Editing a minibinder against a DUF3168 domain-containing protein

The target is a DUF3168 domain-containing protein, or possibly one domain of it. Its binding site spans several strands, which expose aromatic and other nonpolar side chains, and the more polar loops beside them.

Target sequence: MQNAKDTFYTTLRDRLAAVNPARTIVVRGVTRPAVLVEENELPSDAVPVDAFRLRWVGLKADPNGAQPLVTMSCEIRYATDGNSGNGGMDRGRLLAGMDAELASAVSEHPRSAVKMSYSAAPPVAMGTNVFWGDVAFSAAATTGERLERVATVEVFCYQEAGEL

Starting binder, 90 residues: MKYSESSKKFISQLKILVKKLKNDPDIGLAAFEKIILKFPKMYKNFSSEEAEFFELLLKAYSKYSSSGDKEEFVKELISLVKEYLEELER

This is the structural model for those sequences.
Amino acid sequence: MQNAKDTFYTTLRDRLAAVNPARTIVVRGVTRPAVLVEENELPSDAVPVDAFRLRWVGLKADPNGAQPLVTMSCEIRYATDGNSGNGGMDRGRLLAGMDAELASAVSEHPRSAVKMSYSAAPPVAMGTNVFWGDVAFSAAATTGERLERVATVEVFCYQEAGEL
Amino acid sequence: MKYSESSKKFISQLKILVKKLKNDPDIGLAAFEKIILKFPKMYKNFSSEEAEFFELLLKAYSKYSSSGDKEEFVKELISLVKEYLEELER
């Protein structure tokens, strides 16, 4: 199901970059959209400031039709620091801005993308789509000067013939 | 033929979908997209026949996602649903 995870990541990353092109991060000397996948890019469980960190936390396969339905849970973690010159009032506003960006990207129609096989260069379209539900926001948590949030998106697709 | 409560609900949703698609394709498509979002919960109670049928609907949706041809997709969706409902009545 790696193709489905990569398809969702690529779609979310591109949508977030369209919503706020200025939200970038430098990774290994390269500037790119501030959307990272924990298992691919960061060896740490630290939540980066002003970036979205994706983590795949669950997979469930329900074999009932010609193809199994696979449901996956994606945690999206992000954090903000305050500006001391603004009396710390801006960290809540900054987090709300990231909430709005994420909600806009997840809710953008269509709530699906053509599943792509990334074993090819360029990637090739597969026979089904990846779909996802609404974003669910947890309560914000304070860690020192940092304000953090975990959002969750349920992502689902069919496991196509020969796909592992 | 006697159907489970989940099957009766699915059949009812399909009938409503066809009516909406015929009356206003945009309203019908919005209704279908809402069904897609609820699908993981519905799928747990699907028979193999229901699961295979819905797979055909999602494959048709995938073609529409690529082509952008709304009018062709609406026609195909109506046709697939009507054919399925007729098969159930035999």

The binder's second and third helices lie against target residues L69, F131, F156 and Y158 and reach the target loops around N64 and N129. All structures and outcomes here come from prediction, not from measurement. Each step edits the parent, meaning the best design so far.

What does K59Y do in the third helix? Computed binding goes down. Binder K59 only grazes target Q67, and the tyrosine variant cannot be placed reliably on the target. A bulky ring may suit this edge less than a flexible, charged chain, but so slight a contact explains little.

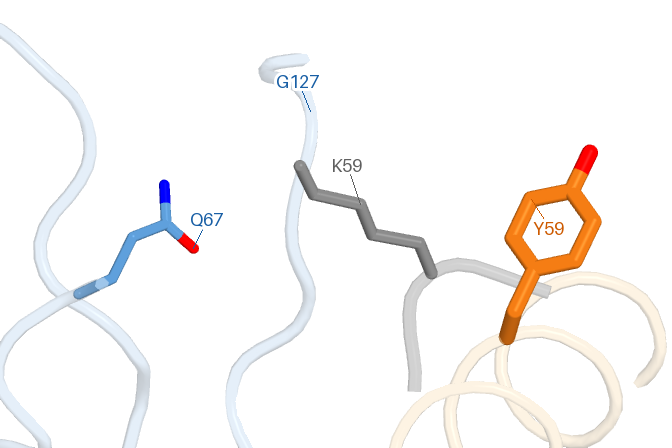
Binder edit K59Y is shown with the old side chain in gray, the new one in orange, and target Q67 and G127 in blue. Here and below, any dashes link polar atoms that lie close in one sampled model; the text goes by what most predictions agree on, which may be fewer bonds.

How do A51E and E52D fare together in the same helix? The pair is expected to hurt. Binder A51 lightly touches target N64, G65 and Y158, while binder E52 rests against target A66. The variant has no dependable pose. Adding bulk and charge beside this loop could be responsible, as could shortening the neighboring acid.

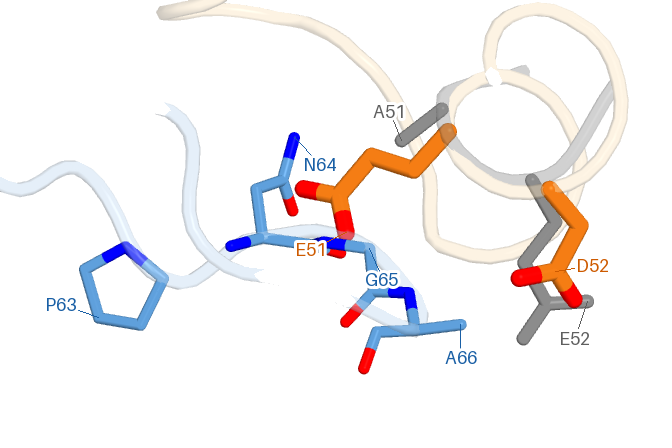
A51E and E52D are overlaid on the parent's pose beside target P63, N64, G65 and A66.

What about E33Q with P40K, both in the second helix? This design is predicted to bind much worse. Binder E33 skims target H109 and binder P40 sits against target F156, but the model finds no clear placement after the edits. Lysine plausibly puts a charge on a nonpolar surface, although its effect cannot be separated from that of E33Q.

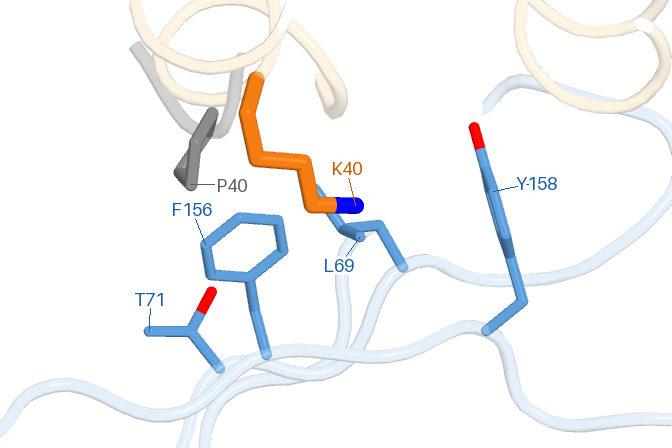
P40K is overlaid on the parent's pose near target L69, T71, F156 and Y158.

What happens with P40F alone? Computed binding goes up sharply. Where proline meets target F156, phenylalanine reaches target L69 and F131 as well. Binder Y61 also gains contact with target N129, while binder I36 loses target F156 and binder F39 loses target L69 and Y158. The large ring probably covers the nonpolar patch well enough to outweigh those losses, and removing proline may also steady the helix. The P40F design becomes the parent.

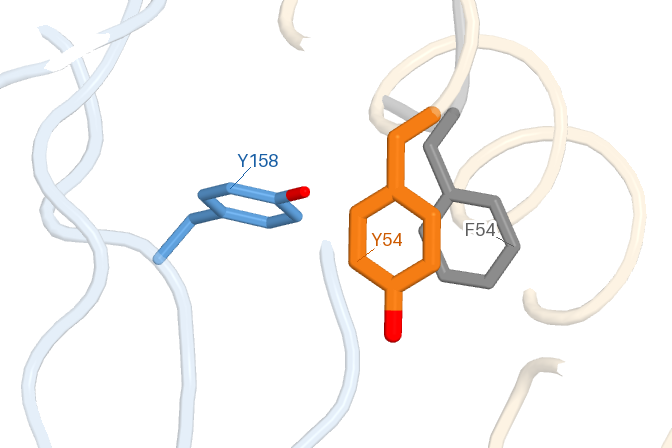
P40F appears with target L69, T71, F131, F156 and C157.

How does this parent respond to E33H and L37E in the second helix? The variant underperforms badly in silico. In the parent, E33 hydrogen-bonds to target H109 and L37 lies against target F156. The edited binder sits differently: its H33 hydrogen-bonds to target D62, touches target Q67 and L69, and bonds through its backbone to target Y158, which binder E37 also contacts. These new contacts apparently do not make up for leaving the earlier arrangement.

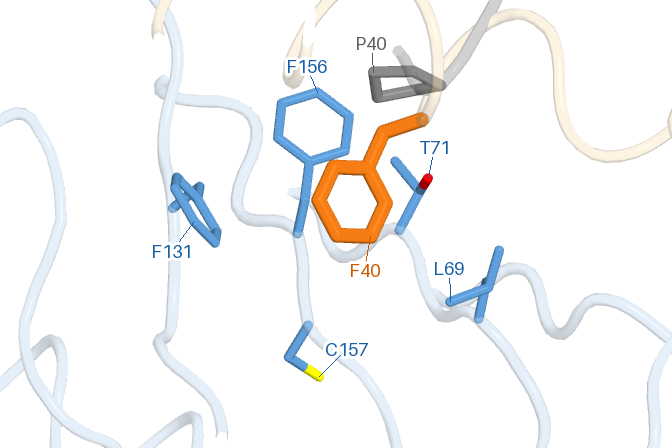

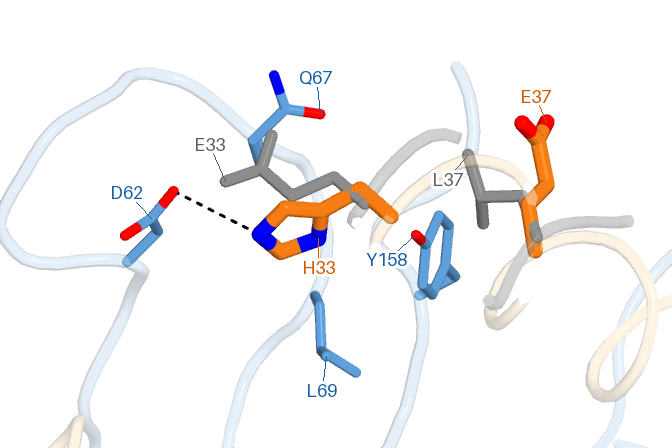

E33H and L37E are shown with the parent overlaid on the new pose, near target D62, Q67, L69 and Y158.

What follows from K41D in the second helix and E55N in the third? Together they are expected to hurt considerably. Binder K41 forms a salt bridge with target E154, whereas D41 holds no lasting contact. Binder position 55 stays against target Y158, and binder Y43 trades target D62 for Y158 and the backbone of Q67. Reversing a charge near an acid is a likely cause, though neither edit is tested alone.

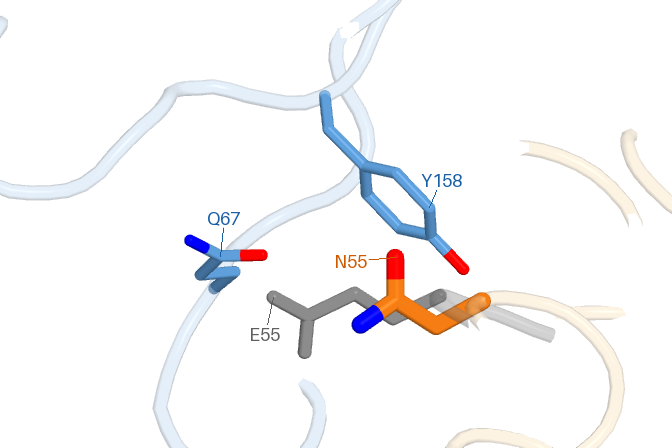
E55N appears beside target Q67 and Y158.

How does E33A fare with F46P, in the loop between the second and third helices? The result is a far poorer predicted binder. The parent hydrogen-bonds to target H109 through E33 and to target N64 through the backbone of F46. In the variant's altered pose, A33 just brushes target Y158 and P46 makes no consistent contact. Either the lost acid or a loop constrained by proline could contribute.

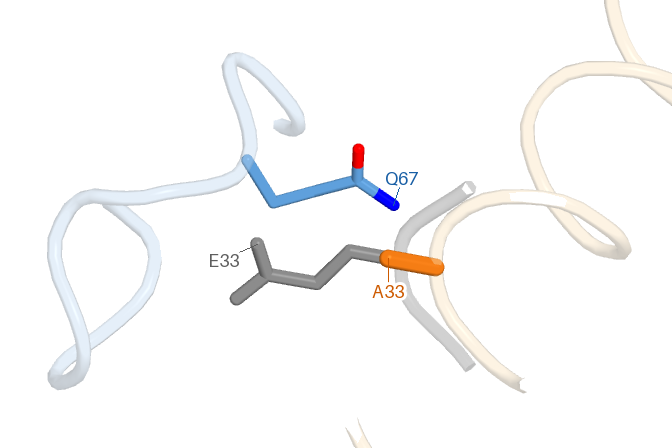
E33A is shown near target Q67, with the parent overlaid on the new pose.

What do E55R and S65E do in the third helix? Computed binding falls. Binder position 55 exchanges packing against target Y158 for a hydrogen bond to target Q67, and position 65 exchanges a hydrogen bond to target N129 for contact with target P110. Binder I36 also loses target F131, and binder Y61 loses target S112 and N129. The longer side chains may disturb the fit of their neighbors.

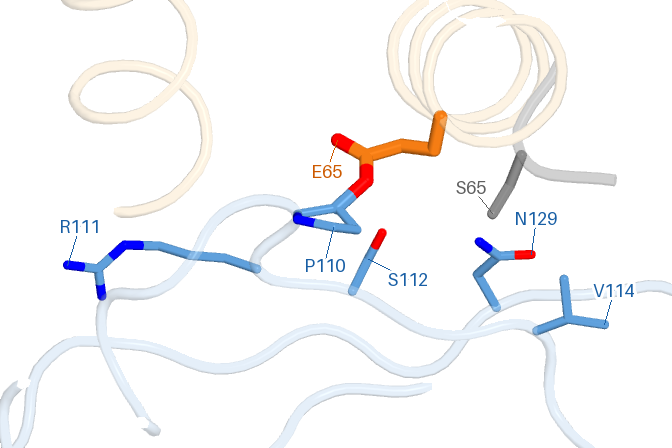
S65E appears among target P110, R111, S112, V114 and N129.

What is the effect of E33I on its own? It is predicted to bind far worse. The hydrogen bond to target H109 disappears and the binder shifts, leaving its I33 against target Q67. Isoleucine's side chain cannot hydrogen-bond. Since the histidine and alanine variants also change pose, glutamate here probably helps set the binder's position.

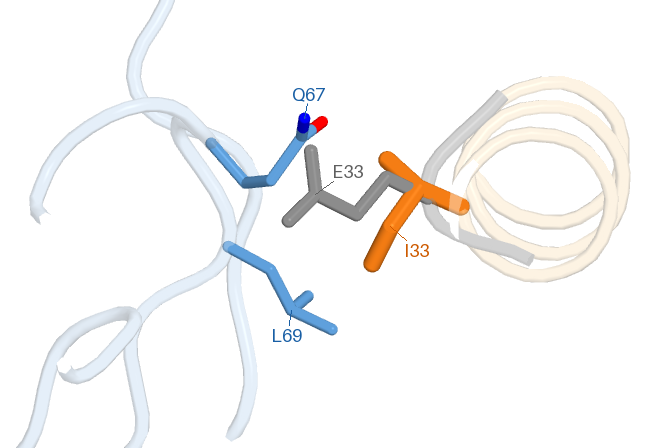
E33I is shown near target Q67 and L69, with the parent overlaid on the new pose.

And Y61Q, in the third helix? This edit is expected to hurt a great deal. Binder Y61 hydrogen-bonds to target S112 and lies against target N129 and F131, while the variant yields no trustworthy pose. Glutamine can still form hydrogen bonds, so the missing aromatic surface may be what matters.

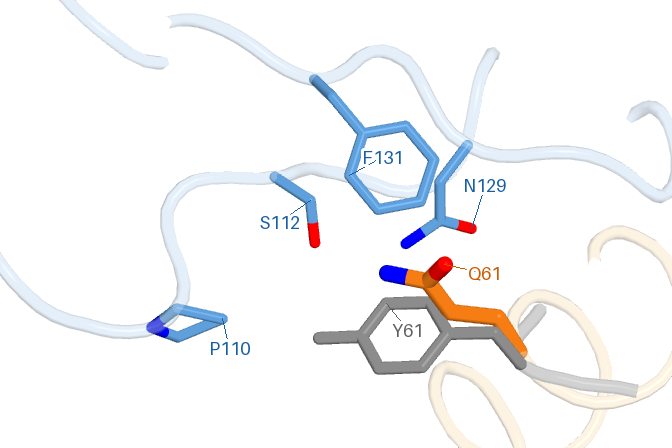
Y61Q is overlaid on the parent's pose beside target P110, S112, N129 and F131.

What does S62L do, one residue along? Computed binding drops steeply. Binder S62 sits against target T128 and hydrogen-bonds to target N129. With leucine, the binder's placement becomes uncertain. The larger, nonpolar side chain cannot offer serine's hydrogen bond and probably crowds the target loop.

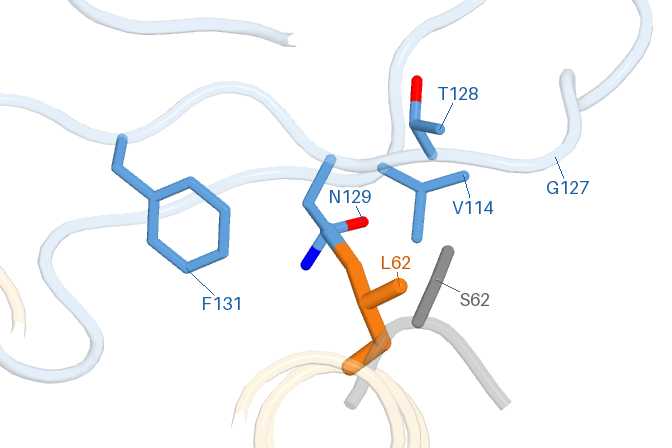
S62L appears with target V114, G127, T128, N129 and F131.

How do F54L and L58N fare together in the third helix? They outperform the parent by a wide margin in silico. Binder F54 has no lasting target contact, and L54 only grazes target Y158. Binder L58 lies against target F131 and Y158, whereas N58 lies against target T128 and Y158 and hydrogen-bonds to the backbone of target N129.

Elsewhere, target Y158 gains packing from binder F40 and a hydrogen bond from the backbone of binder E55. Binder K59 reaches target T128, while binder Y61 loses target S112 and N129. An amide may suit this border between aromatic patch and loop backbone, and a smaller residue at 54 may let the helices settle, but neither edit can be credited alone. Both join P40F in the new parent.

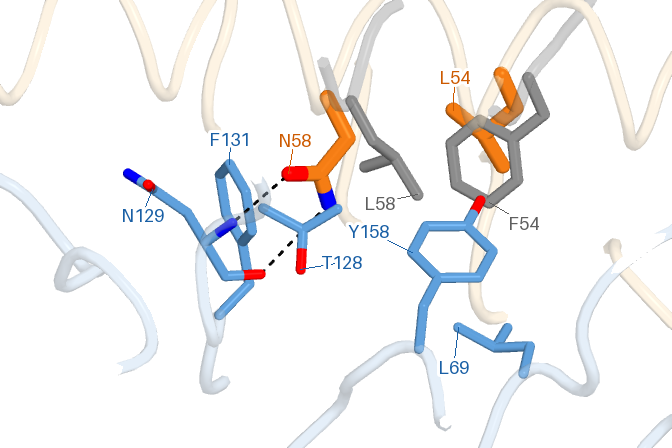
L58N and F54L appear with target L69, T128, N129, F131 and Y158.

What comes of pairing F32A in the second helix with S62G in the third? The design is a much poorer predicted binder. Binder F32 brushes target F131, a contact alanine does not maintain. Binder S62 now nestles against target G127 and T128, hydrogen-bonding to the T128 backbone and to N129; glycine offers only a backbone bond to N129. Binder K59 loses target T128, although binder N58 and Y61 gain some packing. The missing hydroxyl may matter, as may weaker packing inside the binder without the F32 ring.

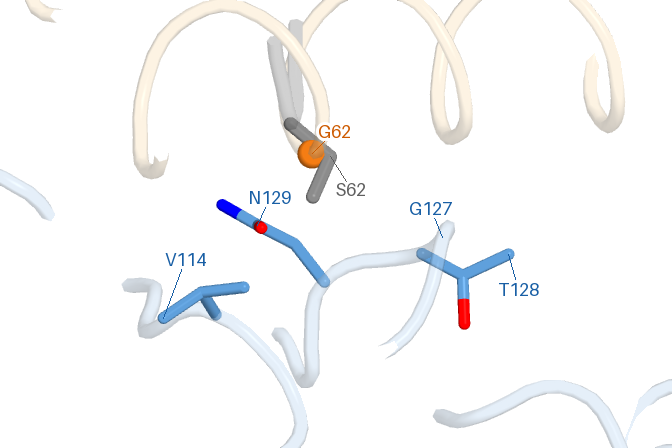
S62G appears beside target V114, G127, T128 and N129.

What about I36P in the second helix with F46H in the following loop? Computed binding goes far down. Binder I36 rests on target F131 and binder F46 only skims target N64. The variant cannot be positioned with confidence. Proline could distort the helix and remove nonpolar contact, but the histidine's share is unknown.

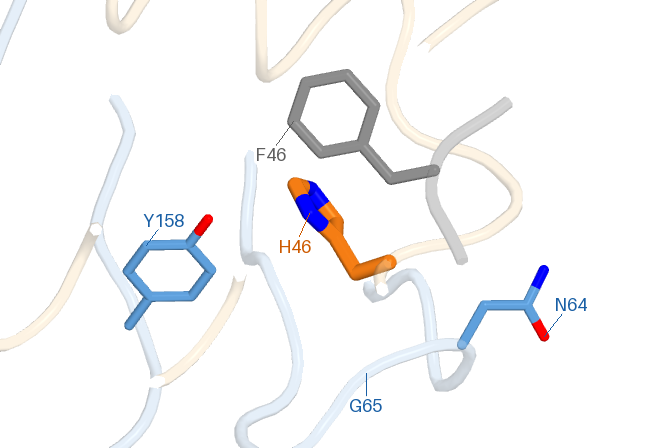
F46H appears near target N64, G65 and Y158.

How does S62N fare alone? It underperforms heavily in silico. The parent's serine fits against the target loop from G127 to N129, while asparagine gives no reliable pose. Because asparagine is polar too, this step and S62L together suggest that there is little room here.

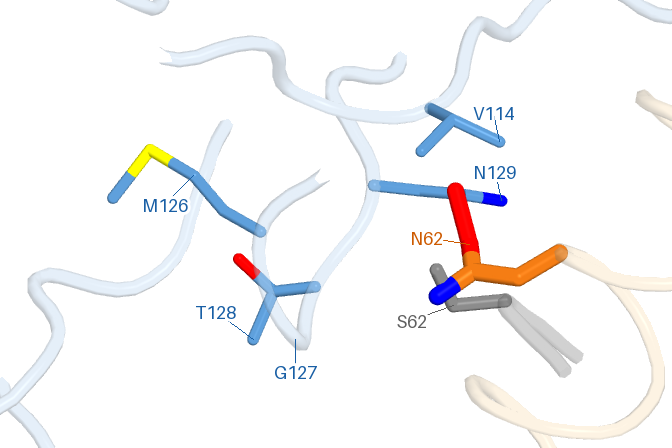
S62N appears with target V114, M126, G127, T128 and N129.

What does Y43H do near the end of the second helix? The variant is predicted to bind much worse. Binder Y43 lies across target D62, N64 and L69, whereas histidine keeps no stable contact. Its smaller, more polar ring probably cannot span the same surface.

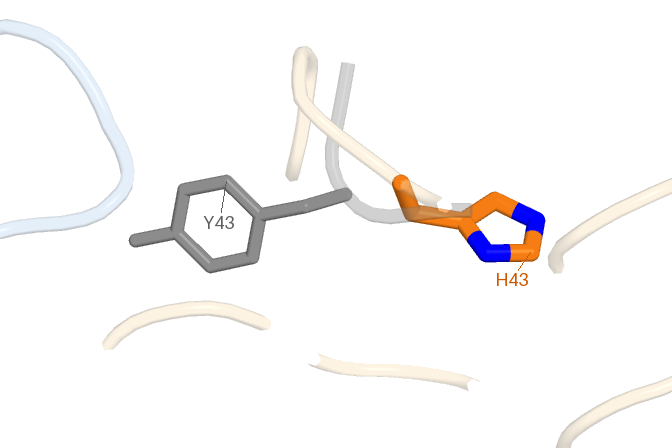
Y43H is shown with the parent overlaid on the new pose and no target residue close enough to draw.

What happens with K41R and K44S in the second helix? Computed binding is essentially unchanged, and the parent is kept. In this parent K41 only brushes target E154 and F156, while R41 forms a salt bridge with E154. Binder position 44 grazes target N64 either way. The added bridge brings no evident net gain, perhaps because water competes for these charges.

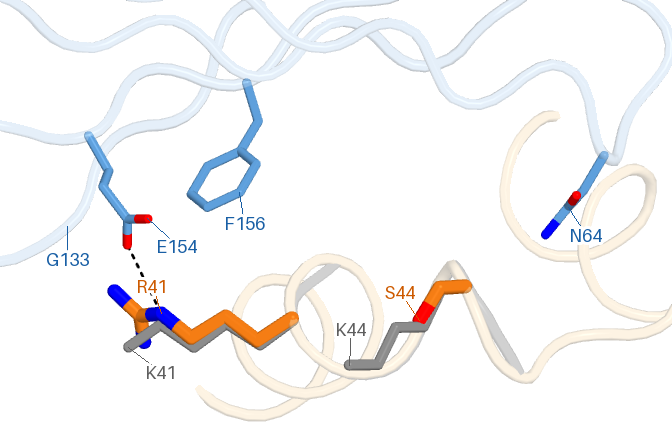
K41R and K44S appear with target N64, G133, E154 and F156.

The best design overall carries P40F, F54L and L58N. It is predicted to bind far better than the start, and its interface is modelled with confidence.

Final sequence: MKYSESSKKFISQLKILVKKLKNDPDIGLAAFEKIILKFFKMYKNFSSEEAEFLELLNKAYSKYSSSGDKEEFVKELISLVKEYLEELER

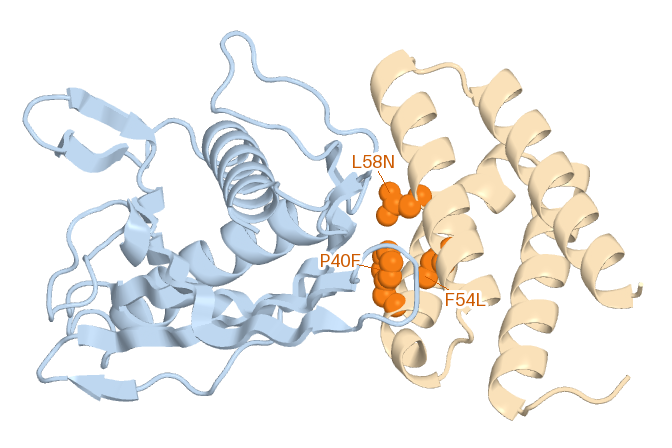
The whole final complex shows the target in pale blue and the binder in pale orange, with the side chains changed by P40F, F54L and L58N as orange spheres.

For this target, the predictions favor a nonpolar center bordered by well-fitted polar groups. A large aromatic at binder position 40 covers target L69, F131, F156 and Y158, supported by binder I36 and L37 around target F131. Tyrosine is favored at binder position 43, against target D62, N64 and L69, and at position 61, against target F131. Binder E55 adds contact with target Q67 and Y158.

At the border, the predictions favor glutamate at binder position 33 for target H109 and the R111 backbone. The target loop from G127 to N129 is met by binder N58, favored together with L54, and by the small hydroxyl side chains of binder S62 and S65.

Single edits argue against enlarging binder S62, making E33 nonpolar or shrinking Y43 or Y61, and, in the starting design, against tyrosine at 54 or 59. With less certainty, paired edits suggest avoiding charge at binder positions 37 and 40, an acid at 41 near target E154, and proline at 36 or 46.